# A minibinder against a Bacillus DUF2325 domain-containing protein

The binder covered an exposed strand of the target, a DUF2325 domain-containing protein from Bacillus, along with the helices and loops on either side. That surface offered backbone hydrogen bonds, hydrophobic side chains and a charged rim.

Target sequence: MNIAIIGGINVKRNIKKIEAEYNCRLLIDDGLGCKKKRIYKKMVQESDVIVMRTSGISHLSMETVKDLAKSLNRPLVFTSNMGGFKSVLTLCQEKLAEERGN

Starting binder, 92 residues: GRITIRISKEEKDGNELVKIEAESASSKPRPEMILDLSEKEYEILLKFIEKFSNVLEEYKKLSKKEREELKKKFSFIQPFFYFLEYLIELSQ

Structure prediction before any mutation:
Amino acid sequence: MNIAIIGGINVKRNIKKIEAEYNCRLLIDDGLGCKKKRIYKKMVQESDVIVMRTSGISHLSMETVKDLAKSLNRPLVFTSNMGGFKSVLTLCQEKLAEERGN
Amino acid sequence: GRITIRISKEEKDGNELVKIEAESASSKPRPEMILDLSEKEYEILLKFIEKFSNVLEEYKKLSKKEREELKKKFSFIQPFFYFLEYLIELSQ
Repeated sequence: MNIAIIGGINVKRNIKKIEAEYNCRLLIDDGLGCKKKRIYKKMVQESDVIVMRTSGISHLSMETVKDLAKSLNRPLVFTSNMGGFKSVLTLCQEKLAEERGN
Repeated sequence: GRITIRISKEEKDGNELVKIEAESASSKPRPEMILDLSEKEYEILLKFIEKFSNVLEEYKKLSKKEREELKKKFSFIQPFFYFLEYLIELSQ
């Protein structure tokens, strides 16, 4: 299961541990700046679910990611930049298991 | 098409997570929202939703300025407003 997380928290220092704990692959971007369409397209293409942390993302990045998720038919989850990161991952796993089980 | 919003609350690791799901016969992908709210913040979100008999249609009527004011005033549920905006975009 591949999860793209765009916006907010600096999670890169713990990526390997989180991936092992949740049996997933994380693709992470801070969601800041501009001219990231190629990066976001690759991230969305490679991911099963897209998590957008709305408090830590630029408006330009948000619009770009929304357009890509829509055009590539990827699930999009809106969340805050606050705690509960592991809980969000657990719910994403449950969402994908339900979709694949159908 | 008609869009139905489903709200559920789950307790995980001593925190309460609020999950909001959109269901539409015609739209994909199906967006979700996940919020980590205190009990007090959750009560505010519920009152906000109860105030609008059809929250999606009421939000759709708001100007861009009015939407930005709501996002600033209720920043703890900011993802909810972006979720509504995405639902509106998907319905078009």

All structures and binding outcomes here were computed, and none was measured.

The binder's third strand paired with target Leu76 and Phe78, while its fourth helix lay across Phe78 and reached target Lys66 and Lys70. A script chose the swaps, all in the binder. Each variant was made from and compared with the reference, the best design up to that point.

## The paired strand and its neighbouring helix

The first variant changed leucine 17 to phenylalanine and isoleucine 34 to phenylalanine. Leu17 had rested on target Ser87, while Ile34 lay against target Val77 and Leu91 and made backbone hydrogen bonds to Phe78 and Thr79. The variant came out far behind in the prediction, with no reliable pose. The rings may have been too bulky, though neither was tested alone.

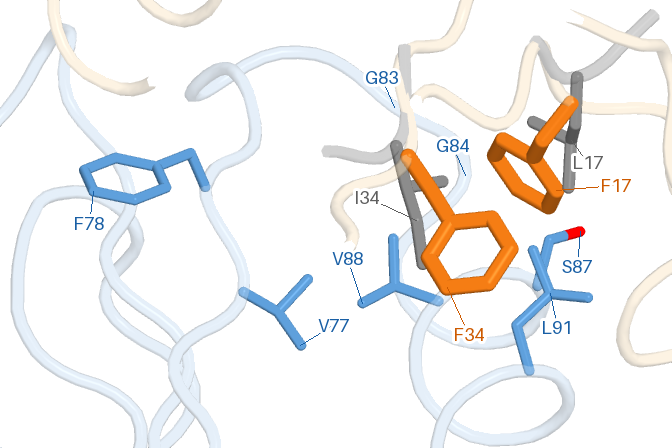
Leucine 17 and isoleucine 34 to phenylalanine, on the earlier pose near target Val77, Ser87 and Leu91, with old side chains gray, new ones orange and target residues blue. Here and below, any dashes link polar atoms that lie close in one sampled model; the discussion ignores those that don't recur across predictions.

On the helix, the next swaps were tyrosine 82 to lysine and tyrosine 86 to isoleucine. Both rings had touched target Phe78, with Tyr82 also covering Thr54 and Met62, and Tyr86 covering Lys66 and Leu76. The prediction put this pair far behind and could not place the binder confidently. Losing aromatic cover over a hydrophobic patch was a plausible cause.

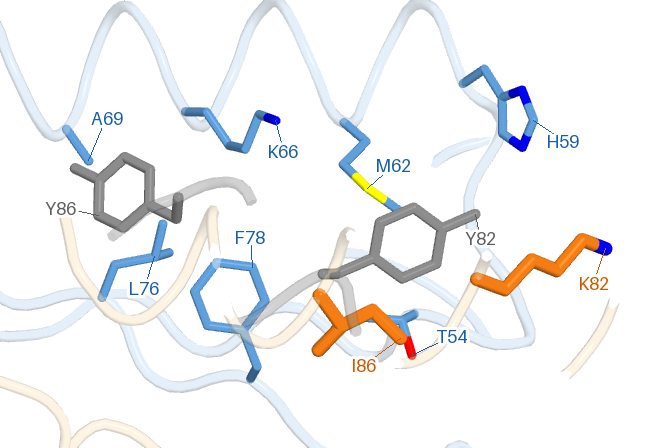
Tyrosine 82 to lysine and tyrosine 86 to isoleucine, on the earlier pose near target Met62, Lys66 and Phe78.

Glutamate 32 to aspartate came with phenylalanine 83 to tyrosine and tyrosine 86 to tryptophan. Glu32 had paired with the target strand and formed a salt bridge to target Lys95, and both rings had met target Phe78. This variant fell far behind, without a trustworthy pose. Each swap kept its chemical class, so exact shape probably mattered somewhere among them.

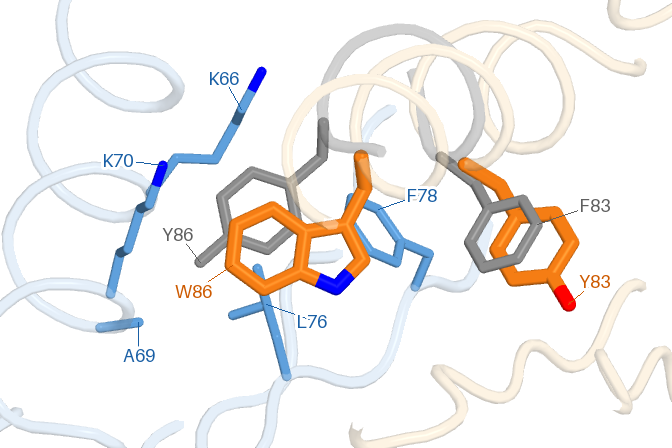
Phenylalanine 83 to tyrosine and tyrosine 86 to tryptophan, near target Lys66, Leu76 and Phe78.

Lysine 12 to valine and glutamate 32 to tyrosine replaced the salt-bridge partners of target Glu94 and Lys95, respectively. The variant came out ahead in the prediction and became the reference. Val12 touched target Ser87, Thr90 and Leu91, with a backbone hydrogen bond to Ser87. Tyr32 kept the strand pairing and lay against target Val77 and Lys95. Elsewhere, binder Glu10 reached target Leu91, and binder Asp13 hydrogen-bonded to target Tyr22. Nonpolar packing may have been worth more than the ion pairs, for which water competes, but the credit belonged to both swaps together.

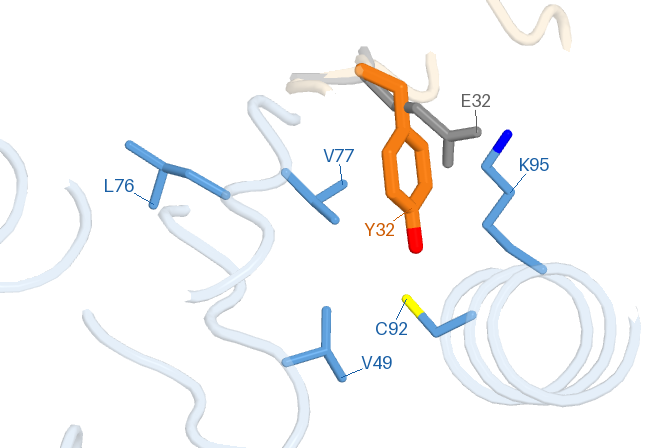
Glutamate 32 to tyrosine, near target Leu76, Val77 and Lys95.

## Contacts with the target's loops

With Val12 and Tyr32 carried forward, glutamate 11 to arginine was combined with glutamine 78 to glutamate. Glu11 had no lasting target contact, whereas Gln78 hydrogen-bonded to target Thr54. The result was far behind, its placement uncertain. Glutamate adds a charge and cannot donate a hydrogen bond as glutamine's amide does, which might have mattered here.

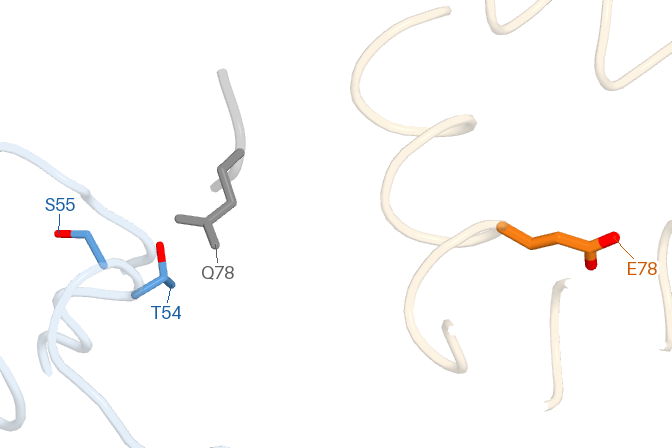
Glutamine 78 to glutamate, on the earlier pose beside target Thr54 and Ser55.

Glutamine 78 to glutamate was then paired with lysine 28 to asparagine, at a loop position that had only grazed target Asn73. The prediction left this variant far behind, with no dependable pose. Suspicion fell on the repeated glutamate, although it had not been isolated.

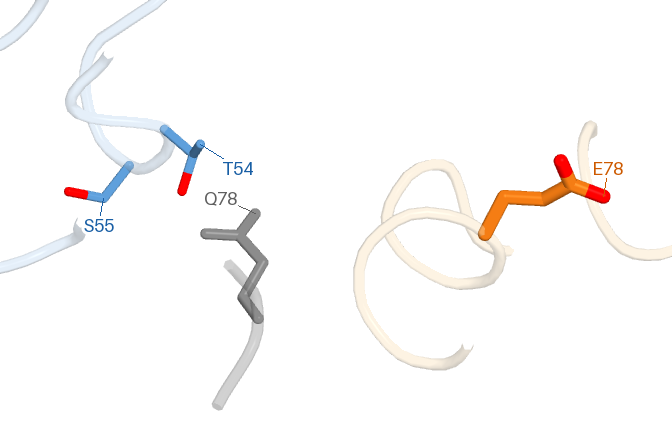
Glutamine 78 to glutamate, overlaid on the earlier pose with target Thr54 and Ser55.

Another variant combined lysine 28 to asparagine with arginine 2 to lysine and leucine 56 to tyrosine. Neither Arg2 nor Leu56 had touched the target steadily. It came out far behind and lacked a convincing pose. The contacts did not explain this, though a tyrosine in the second helix could have disturbed the binder's own fold.

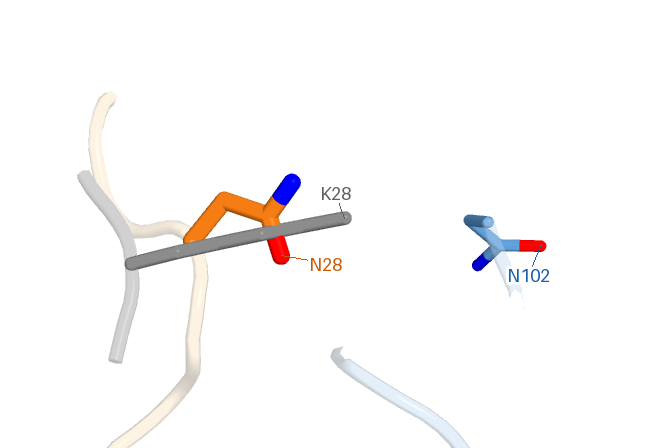
Lysine 28 to asparagine, on the earlier pose with target Asn102.

## The helix face and its surroundings

Phenylalanine 83 to methionine and leucine 90 to valine altered residues resting on target Phe78 and Lys70, respectively. In the prediction, the pair landed far behind. Both new side chains kept those partners. Binder Pro79 gained contact with target Thr54, binder Glu89 approached the like-charged target Asp67, and the hydrogen bond to target Tyr22 disappeared. Poorer packing or charge repulsion may have contributed, but the contacts gave no clear answer.

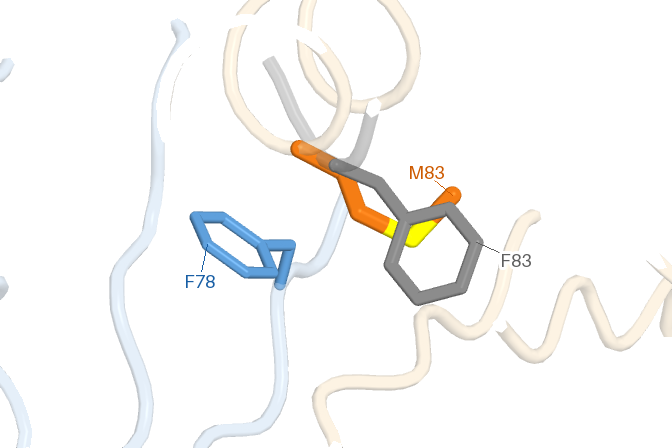
Phenylalanine 83 to methionine, beside target Phe78.

Next, lysine 28 to asparagine accompanied tyrosine 86 to glutamine, changing the loop near target Asn73 and the ring over target Lys66, Leu76 and Phe78. The variant finished far behind, with no settled pose. A flexible, polar glutamine seemed a poor substitute for that broad ring.

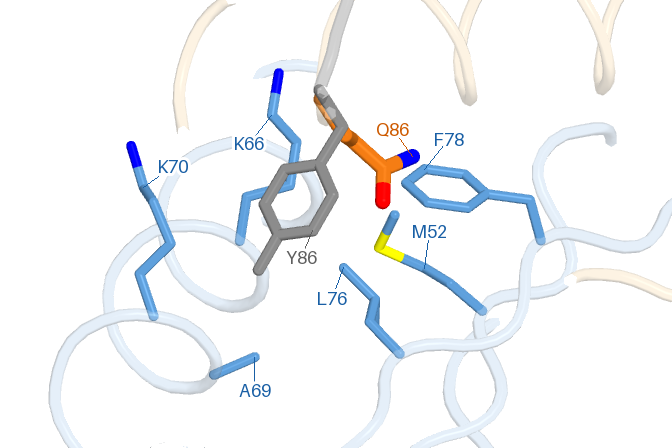
Tyrosine 86 to glutamine, on the earlier pose near target Lys66, Leu76 and Phe78.

Lysine 28 to glutamine was tried with leucine 90 to histidine, where the leucine had leaned on target Lys70. These swaps put the design far behind and left its position unresolved. Histidine may have suited the lysine's hydrocarbon stem less well, though the loop swap could also have contributed.

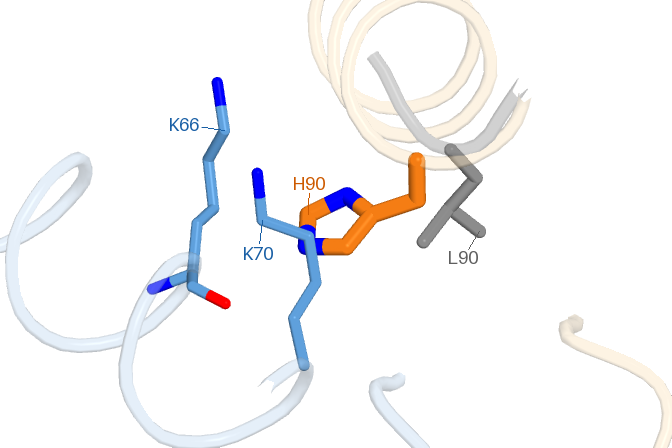
Leucine 90 to histidine, on the earlier pose near target Lys66 and Lys70.

Aspartate 36 to valine changed a contact with target Asn81, and tyrosine 86 to lysine replaced the ring over target Leu76 and Phe78. Together they came out far behind, without a credible pose. Lysine would have both removed aromatic packing and brought positive charge near target Lys66 and Lys70, a likely penalty.

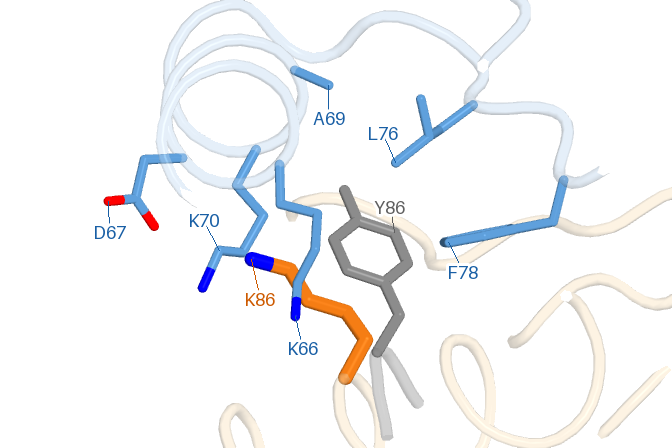
Tyrosine 86 to lysine, on the earlier pose near target Lys66, Lys70 and Phe78.

## The binder's sheet and the interface edges

Proline 29 to alanine and phenylalanine 83 to serine shrank residues touching target Asn73 and Phe78, respectively. The prediction placed the variant far behind and gave no firm pose. A looser loop or lost cover over Phe78 could each have been responsible.

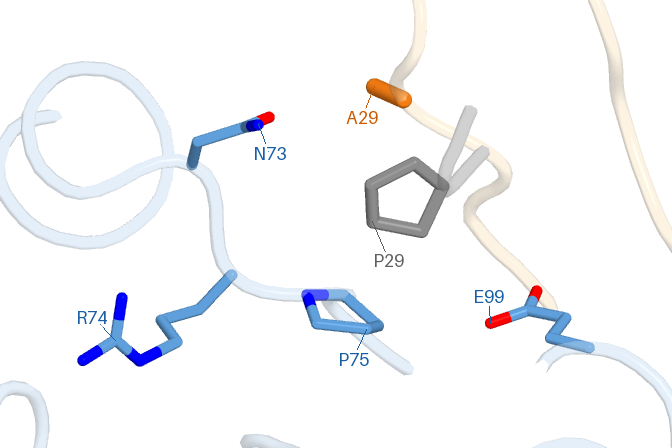
Proline 29 to alanine, on the earlier pose near target Asn73, Arg74 and Pro75.

Isoleucine 5 to valine, serine 24 to leucine and lysine 28 to asparagine were made together. The first two positions had no steady target contact, and Lys28 only brushed target Asn73. This variant came out ahead in the prediction, and all three swaps passed into the reference.

The new side chains were no more engaged than the old ones. However, binder Arg6 and Glu23 gained salt bridges to target Glu94 and Lys95, respectively, and binder Arg30 paired its backbone with target Leu76. Binder Glu10 left target Leu91 and the like-charged Glu94, and binder Val12 stopped packing against target Ser87. The sheet may have settled differently, through no identifiable single swap. Asn28 was evidently tolerated in this setting.

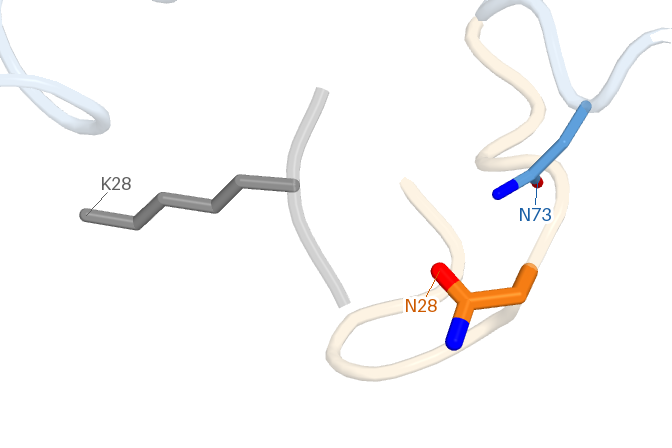
Lysine 28 to asparagine beside target Asn73, with the old binder laid onto the new pose.

From that reference came glutamate 21 to serine, proline 29 to alanine and glutamine 78 to glutamate. Glu21 had sat near target Glu94, Pro29 touched target Lys70 and Asn73, and Gln78 now only skimmed target Thr54 and Ser55. The combination dropped far behind, with no reliable placement. Any relief of repulsion at position 21 was apparently outweighed.

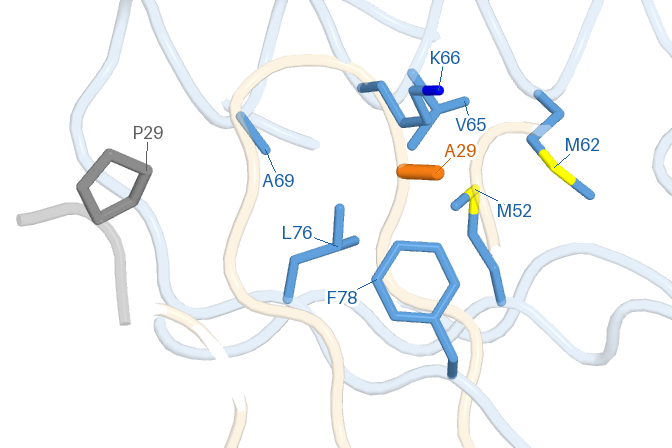
Proline 29 to alanine, on the earlier pose with target Lys66, Ala69, Leu76 and Phe78.

Isoleucine 49 to valine, at a first-helix position without steady target contact, was joined by glutamine 78 to glutamate near target Thr54. Their predicted outcome was far behind, and the pose was uncertain. The recurring glutamate was the likelier cause, although glutamine's slight contacts hardly explained so large a loss.

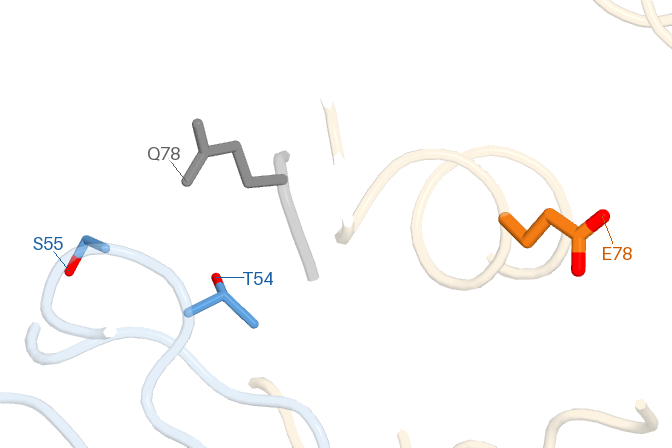
Glutamine 78 to glutamate, on the earlier pose near target Thr54 and Ser55.

Proline 29 to alanine and glutamine 78 to glutamate were also tried as a pair, at the contacts with target Lys70 and Asn73 and beside target Thr54. The variant came out far behind and could not be placed with confidence. These two swaps thus sufficed for a large loss without the change at position 21, perhaps through loop flexibility, added charge or both.

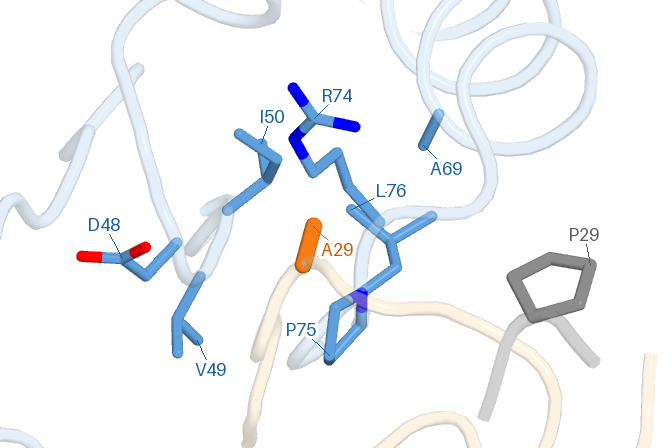
Proline 29 to alanine, on the earlier pose with target Arg74, Pro75 and Leu76.

## The whole interface

The best design carried Val5, Val12, Leu24, Asn28 and Tyr32. It came out far ahead of the start in the prediction, with a confidently modelled interface.

Its sequence: GRITVRISKEEVDGNELVKIEAELASSNPRPYMILDLSEKEYEILLKFIEKFSNVLEEYKKLSKKEREELKKKFSFIQPFFYFLEYLIELSQ

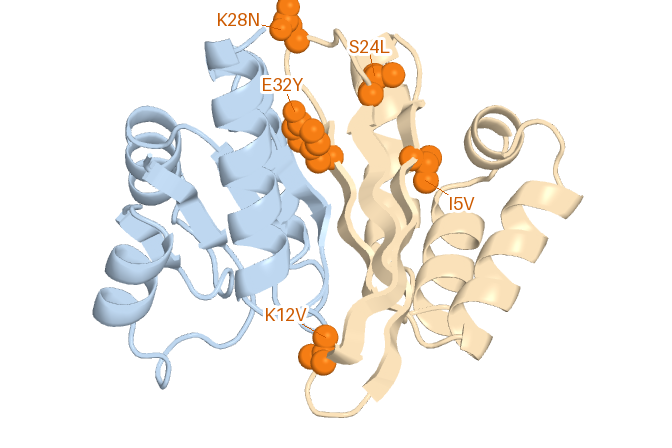
The final complex, with the target pale blue, the binder pale orange and side chains that differ from the start as orange spheres.

The predictions favored a binder strand paired with target Leu76 and Phe78, with tyrosine at binder position 32 and isoleucine at 34 covering target Val77 and Leu91. On the binder's helix, they favored Pro79 and the aromatic Tyr82, Phe83 and Tyr86 around target Phe78, with nonpolar Leu90 against target Lys70. At the rim, the best model matched binder Arg6 to target Glu94, Glu23 to target Lys95, and Glu89 to target Lys66 and Lys70.

They disfavored variants that enlarged binder positions 17 and 34, replaced those helix aromatics or Leu90, exchanged Pro29 for alanine, or put glutamate at 78. Since every variant carried several swaps, these warnings were strongest where they recurred with different partners, at binder positions 29, 78, 83 and 86.